Student: The target is a phosphoribulokinase/uridine kinase domain-containing protein from Bacilli: MINGKSPLVIAIAAISGGGKTTITKQLAQSLDNSRTLFFDDYDFKGPDDIVDWIENGGNPNEWNLAPLLKDLNLLLAEPLDFIMLDFPFSYEHSLVTEFIDFSVFVDTPLDIAMARRILRDFREGSTEDILVDMEIYISRGRQAYLHMLQTIKPTADIVIDGTLPARDIIHVIMNHLELKKGLDN

The starting minibinder is: MSLSERFRGLLSRKLERLAARGEFSASEEAALERAIEEVEPDQANDFFFGLTLRRVLRRLLRRAR

The predicted pose of the binder on its target:
């Protein structure tokens, strides 16, 4: 940490298969003196049923993110320049929003994201594996991703085409971060 | 077969493949086999956040301990 400056906190969101984790990891490799927190590394208390949660408004604040907040506060005290959050809610969780300096939404079309997930997760699987996954996607997953596109994507500071090569996505993010750092000079 | 039984089958087949590649110890595999018997698709909130089946299994293992 440079004396007197807090780390810049960047939140990166996408639907499943959208590239969120790949982009977050590669961005961290491109930024000196950075650390990353991944939403998916935690087992948060939250709604018992995602479909019911979405049908009742899908309020991110129903998720108890205290374990992530604890880790974020520890990292904010370290001499870091950047903290990346692989994080689905952008600015919409009231306890996390005050810490986020910049929010990115990696905007991958639903069909491309789904295809990427299947190719990644089921290359060695049986036909039955894929069929089960598709039935769960239709009955439960898809409506949650549509909710993200409706409620989270519009809140991001930038929205980037998720079908671009990863290096191009990283370049766009880096350019915005460099401008932000330049303003602090 | 119910969707629940088919989902448990999906998890069991993925576990078998990952264990064959050494990603889980024998004791971890045994714990997961027991945990999978109780999983329901409506309790698979992890699919909303896009967790891979590997990550779903890692999370089930953590809860079983």
């Amino acid at each position: 940490m440079i004396n007197g400056k807090s780390p810049l906190v960047i939140a990166i969101a996408a639907i499943s298969g959208g590239g969120k984790t790949t982009i977050t990891k590669q961005l961290a490799q491109s930024l000196d003196n950075s650390r990353t927190l991944f939403f998916d590394d935690y087992d948060f208390k939250g709604p018992d049923d995602i479909v019911d949660w979405i049908e009742n408004g899908g309020n991110p604040n129903e998720w108890n993110l205290a374990p992530l907040l604890k880790d974020l506060n520890l990292l904010l005290a370290e001499p870091l320049d950047f903290i990346m959050l692989d994080f689905p809610f952008s600015y919409e969780h009231s306890l996390v929003t005050e810490f986020i300096d910049f929010s990115v939404f990696v905007d991958t079309p639903l069909d491309i994201a789904m295809a990427r997930r299947i190719l990644r997760d089921f290359r060695e699987g049986s036909t039955e594996d894929i069929l089960v996954d598709m039935e769960i996607y239709i009955s439960r997953g898809r409506q949650a991703y549509l909710h993200m596109l409706q409620t989270i994507k519009p809140t991001a500071d930038i929205v980037i085409d998720g079908t671009l090569p990863a290096r191009d996505i990283i370049h766009v993010i880096m350019n915005h971060l460099e401008l932000k750092k330049g303003l602090d000079n | 077969m119910s969707l629940s039984e088919r989902f448990r089958g999906l998890l069991s087949r993925k576990l078998e493949r990952l264990a064959a590649r050494g990603e889980f110890s024998a004791s971890e595999e045994a714990a997961l086999e027991r945990a999978i018997e109780e999983v329901e698709p409506d309790q698979a909130n992890d699919f909303f956040f896009g967790l891979t089946l590997r990550r779903v299994l890692r999370r089930l293992l953590r809860r079983a301990r």

Where does it sit?

Tutor: All structures and binding outcomes here are computed, not measured. Binder helix 1 lies against target F122, V132 and I136 and the acidic E128, D129 and E135. Helix 3 meets target I50 and A144, the next loop crosses target R120, and helix 4 reaches target D40 and D43.

Student: What comes of L to V at position 10 and P to Q at position 41 of the binder?

Tutor: L10 rests against target F122, D129 and V132, and the P41 backbone hydrogen-bonds to target R140. Predicted affinity falls sharply, and no reliable pose emerges. Valine may be too short, or proline may shape the loop. The start remains our reference, the best design so far.

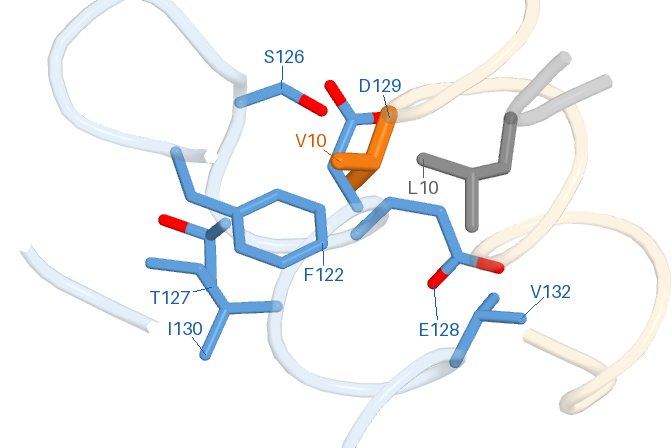
L to V at position 10 on the reference pose near F122 and V132, with the old side chain gray, the new orange and target residues blue. In every panel, a dashed line is a polar contact in that particular model; the discussion ignores those that don't recur across predictions.

Student: And R to Q at position 6, R to M at 17, L to K at 51 and R to K at 55?

Tutor: R6 forms salt bridges with target E128 and E135, and R17 with target D129. L51 contacts target D40, which R55 grazes. Predicted binding is reduced, so the reference stands. The pose is uncertain, but removing two positive charges facing an acidic surface is a plausible cost.

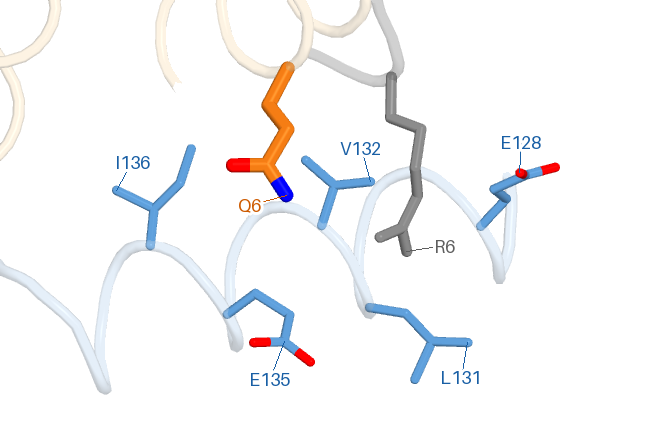
R to Q at position 6, near target E128 and E135.

Student: What about N to P at position 45, F to V at 47, F to Q at 48 and T to P at 52?

Tutor: N45 hydrogen-bonds to the target backbone at P47 and I50. F47 touches target I136 and Y145, F48 target I50, W53 and A144, and T52 target R120. Predicted affinity rises, making this the reference. P45 now lies on target D48, I50 and W63, Q48 hydrogen-bonds to target I50 and R140, and V47 and P52 retain target I136 and R120, respectively. Binder F49 shifts toward target I50 and A144, taking over the backbone bond to target Y145. The prolines may steady this arrangement, though no edit is isolated.

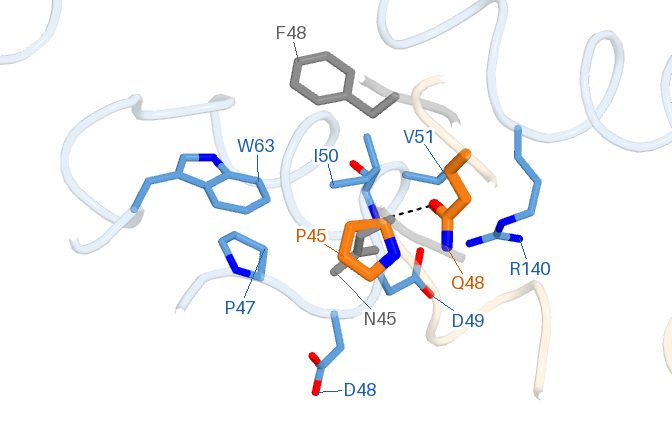
F to Q at position 48 and N to P at 45 near target I50 and R140, with the old binder overlaid on the new pose.

Student: How does D to A at position 42 fare?

Tutor: D42 leans on target R140. The edit is computed to be strongly unfavorable and is dropped. Alanine hardly reaches that arginine, and binder F7, L10 and K14 each lose a contact. Aspartate's charge may help orient the binder.

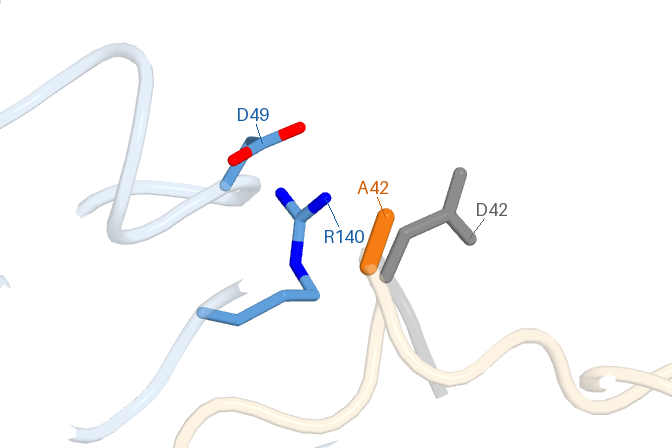
D to A at position 42, near target D49 and R140.

Student: And L to M at position 10?

Tutor: L10 still sits among target F122, D129 and V132. Predicted binding is improved, and M10 joins the reference. It keeps those partners and adds target D133, probably because its flexible, unbranched chain reaches farther.

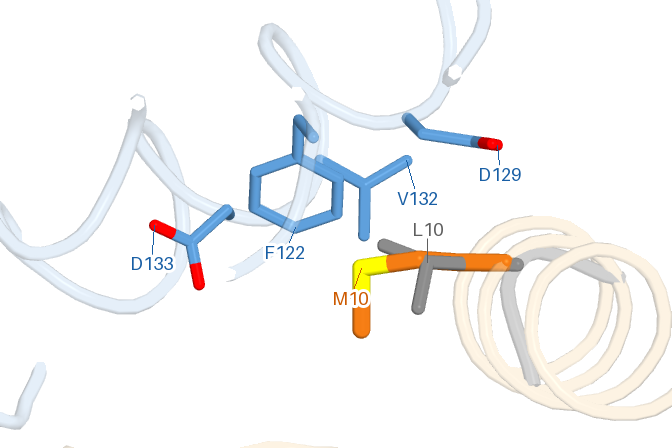
L to M at position 10, among target F122, D129, V132 and D133.

Student: Take R to M at position 13, D to E at 42, R to K at 55 and R to N at 59.

Tutor: R13, R55 and R59 pair with target D129, D41 and D43, respectively, and the latter two arginines also bond to the target backbone. D42 touches target R140. Predicted affinity falls steeply, so none is kept. E42 retains its contact and K55 its salt bridge, but the other two bridges and those backbone bonds disappear, likely explaining the loss.

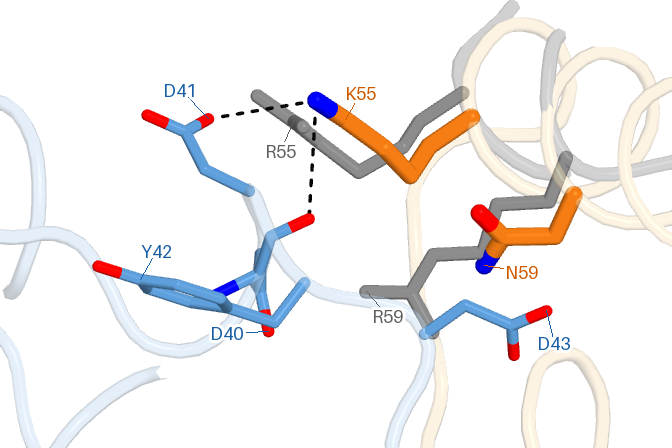
R to N at position 59 and R to K at 55, near target D40, D41 and D43.

Student: What of M to S at position 10, R to Y at 13, R to H at 17 and P to E at 52?

Tutor: M10 occupies the patch around target F122, R13 pairs with target D129, R17 touches target E124, and P52 target R120. Predicted binding is greatly reduced, and the reference holds. Without a dependable pose, lost nonpolar bulk and positive charge are only suspects.

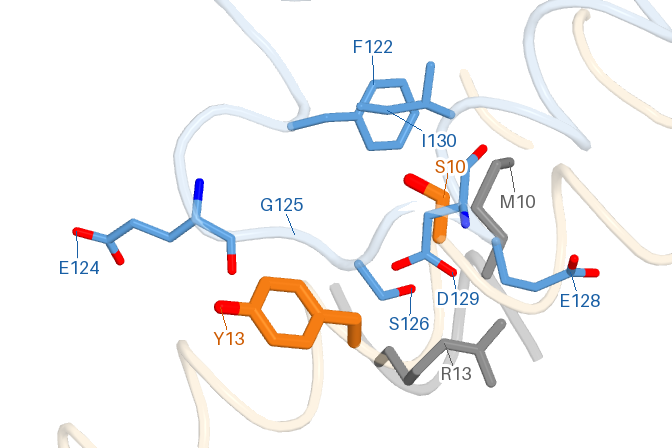
M to S at position 10 and R to Y at 13, on the reference pose near target F122 and D129.

Student: And F to M at position 49 with R to Q at 55?

Tutor: F49 contacts target I50, W53, A144 and Y145, while R55 bonds to the target's D40 backbone and pairs with its D41. This variant is computed to be favorable and becomes the reference. M49 loses target W53, and Q55 keeps only the backbone bond, so the contacts do not explain the gain.

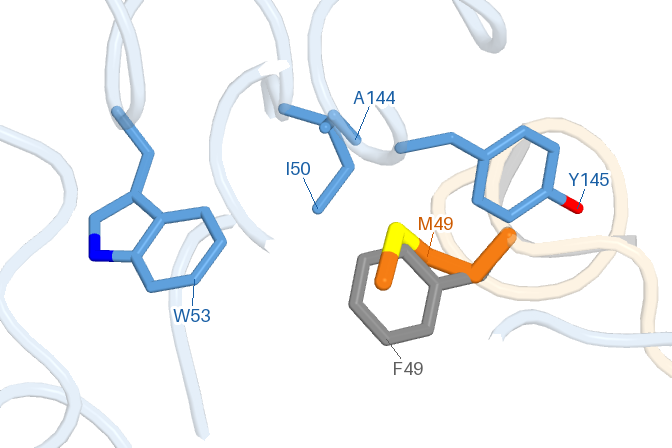
F to M at position 49, near target I50, W53 and A144.

Student: What follows from M to F at position 49 with R to K at 63?

Tutor: M49 nestles against target I50 and A144, and R63 pairs with target D43. Predicted affinity falls, so both stay as they were. F49 adds target W53 and W63, and K63 keeps the salt bridge. Extra contacts evidently need not help, and either edit could be responsible.

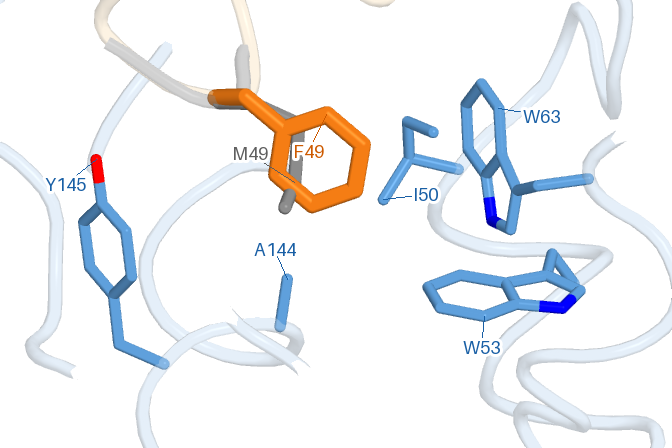
M to F at position 49, near target I50, W53 and W63.

Student: How about M to Y at position 10 and Q to N at 55?

Tutor: M10 touches target F122, D129, V132 and D133, and Q55 bonds to the target's D40 backbone. The pair is computed to be highly unfavorable and is discarded. Y10 misses target D133, N55 loses the bond, and binder K14 and L53 lose theirs to target D121. The ring may fit poorly, or asparagine may be too short.

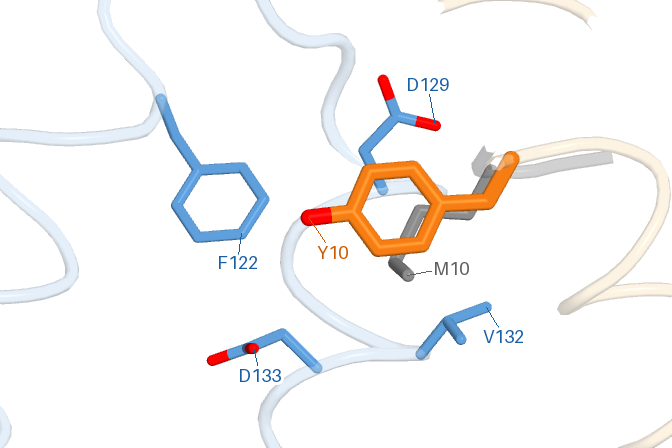
M to Y at position 10, near target F122, V132 and D133.

Student: And R to W at position 13, K to F at 14, P to K at 41 and P to A at 45?

Tutor: R13 pairs with target D129, K14 bonds to the target's D121 backbone, P41 touches target I136, and P45 target D48 and I50. Predicted affinity falls far below that of the reference, which stays. The binder sits differently, with no new residue holding a stable contact, perhaps because polar anchors and proline rigidity go together.

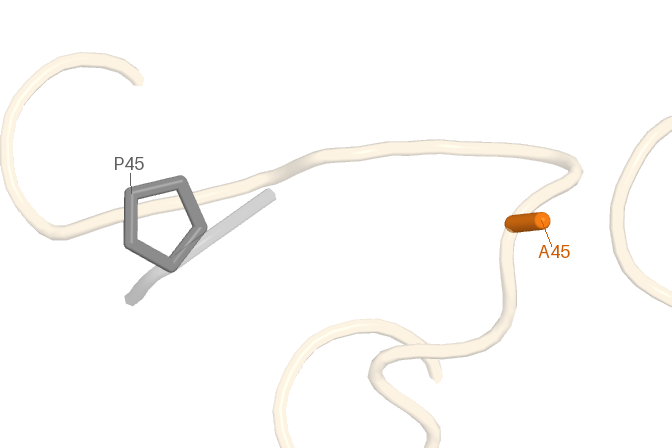
P to A at position 45, with the old binder overlaid on the new pose and no target residue near enough to draw.

Student: Consider L to Q at position 3, R to Q at 6, R to E at 17 and R to Q at 63.

Tutor: L3 skims target V132 and E135. R6 pairs with target E128 and E135, R17 with target D129, and R63 with target D43. Predicted binding is heavily reduced, and nothing carries forward. All those salt bridges vanish, although Q63 hydrogen-bonds to target D43. The acidic surface may also repel binder E17.

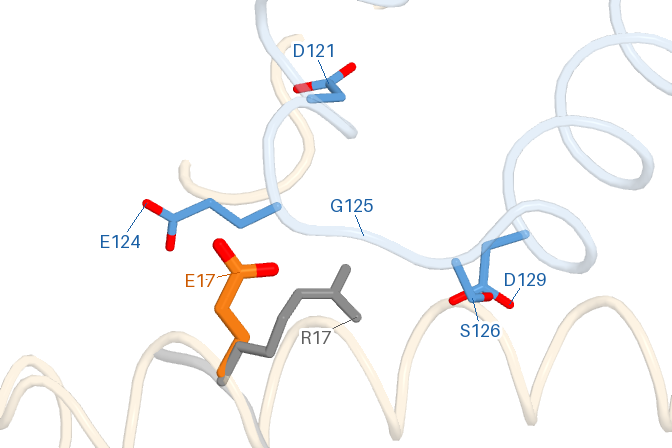
R to E at position 17, near target E124 and D129.

Student: What about L to F at position 3 and Q to V at 48?

Tutor: L3 only brushes the target, while Q48 lies against target I50 and R140. With both edits predicted affinity rises, giving a new reference. F3 covers target V132, E135 and I136, and V48 keeps glutamine's partners. Better nonpolar packing at either position could account for it.

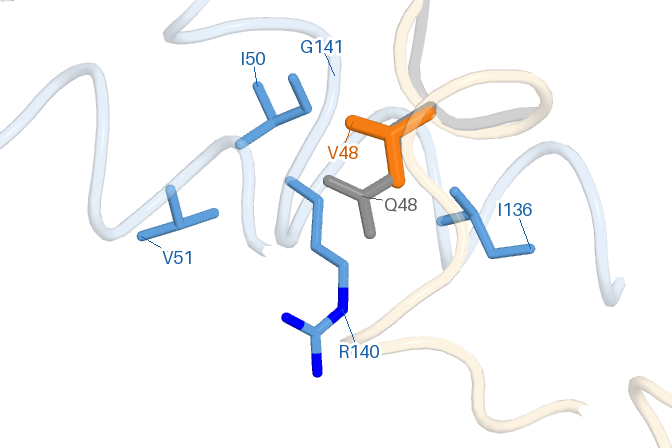
Q to V at position 48, near target I50 and R140.

Student: And P to N at position 52 with L to I at 53?

Tutor: P52 rests on target R120, and L53 on target D121 and F122. Predicted binding is much reduced, so neither edit survives. N52 keeps its partner, but I53 loses target F122, and binder helix 1 sheds contacts. A looser loop or isoleucine's branching near the backbone may be responsible.

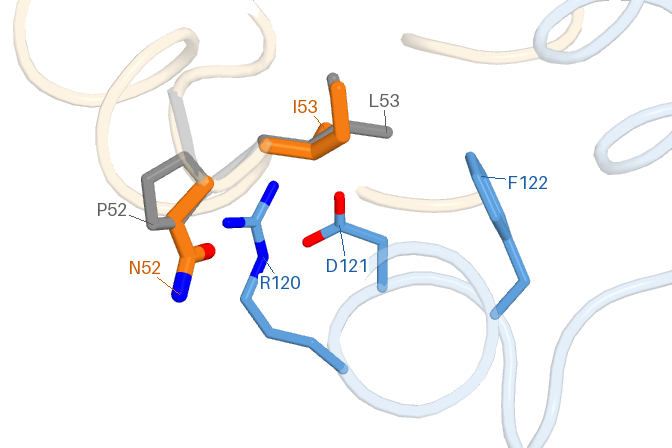
L to I at position 53 and P to N at 52, near target R120, D121 and F122.

Student: What does P to A at position 41 do alone?

Tutor: P41 now makes only glancing contact with target R140. The edit is computed to be very unfavorable, yields no trustworthy pose and is dropped. So little contact cannot explain this; proline probably matters by restricting the loop's shape.

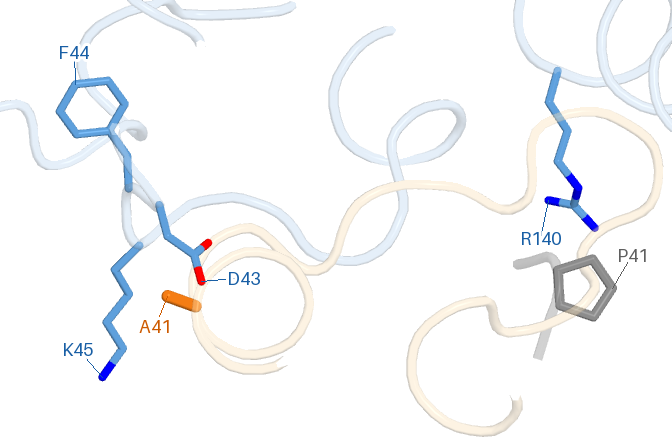
P to A at position 41, on the reference pose near target D43 and R140.

Student: Which design is best overall?

Tutor: The reference carrying F3, M10, P45, V47, V48, M49, P52 and Q55. Its interface is confidently modelled, and predicted binding is greatly improved over the start: MSFSERFRGMLSRKLERLAARGEFSASEEAALERAIEEVEPDQAPDVVMGLPLRQVLRRLLRRAR

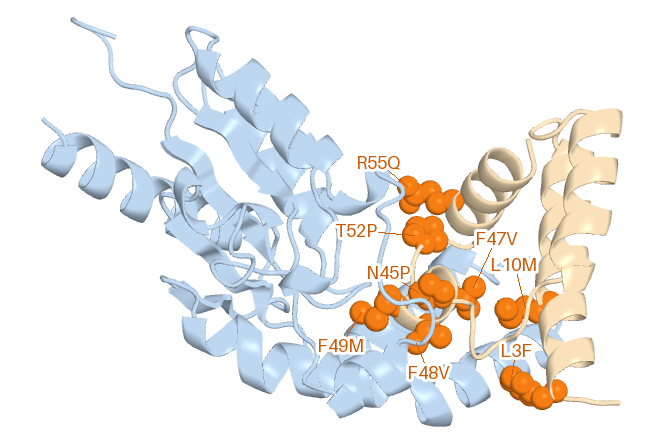
The final complex, with the target pale blue, the binder pale orange and side chains that differ from the start as orange spheres.

Student: So what does this target want from a binder?

Tutor: The predictions favor nonpolar binder F3, F7, M10 and L53 over the patch formed by target F122, V132 and I136, and binder V48 and M49 against target I50. Only M10's benefit is isolated. They favor arginines at binder positions 6, 13, 17, 59 and 63 facing the target's acids, with binder K14 and Q55 reaching its backbone, though that evidence comes from combined edits. They also favor keeping binder P41 and D42, and probably P45 and P52. They disfavor stripping positive charge from helix 1, replacing those prolines and, less certainly, putting small or aromatic side chains at position 10.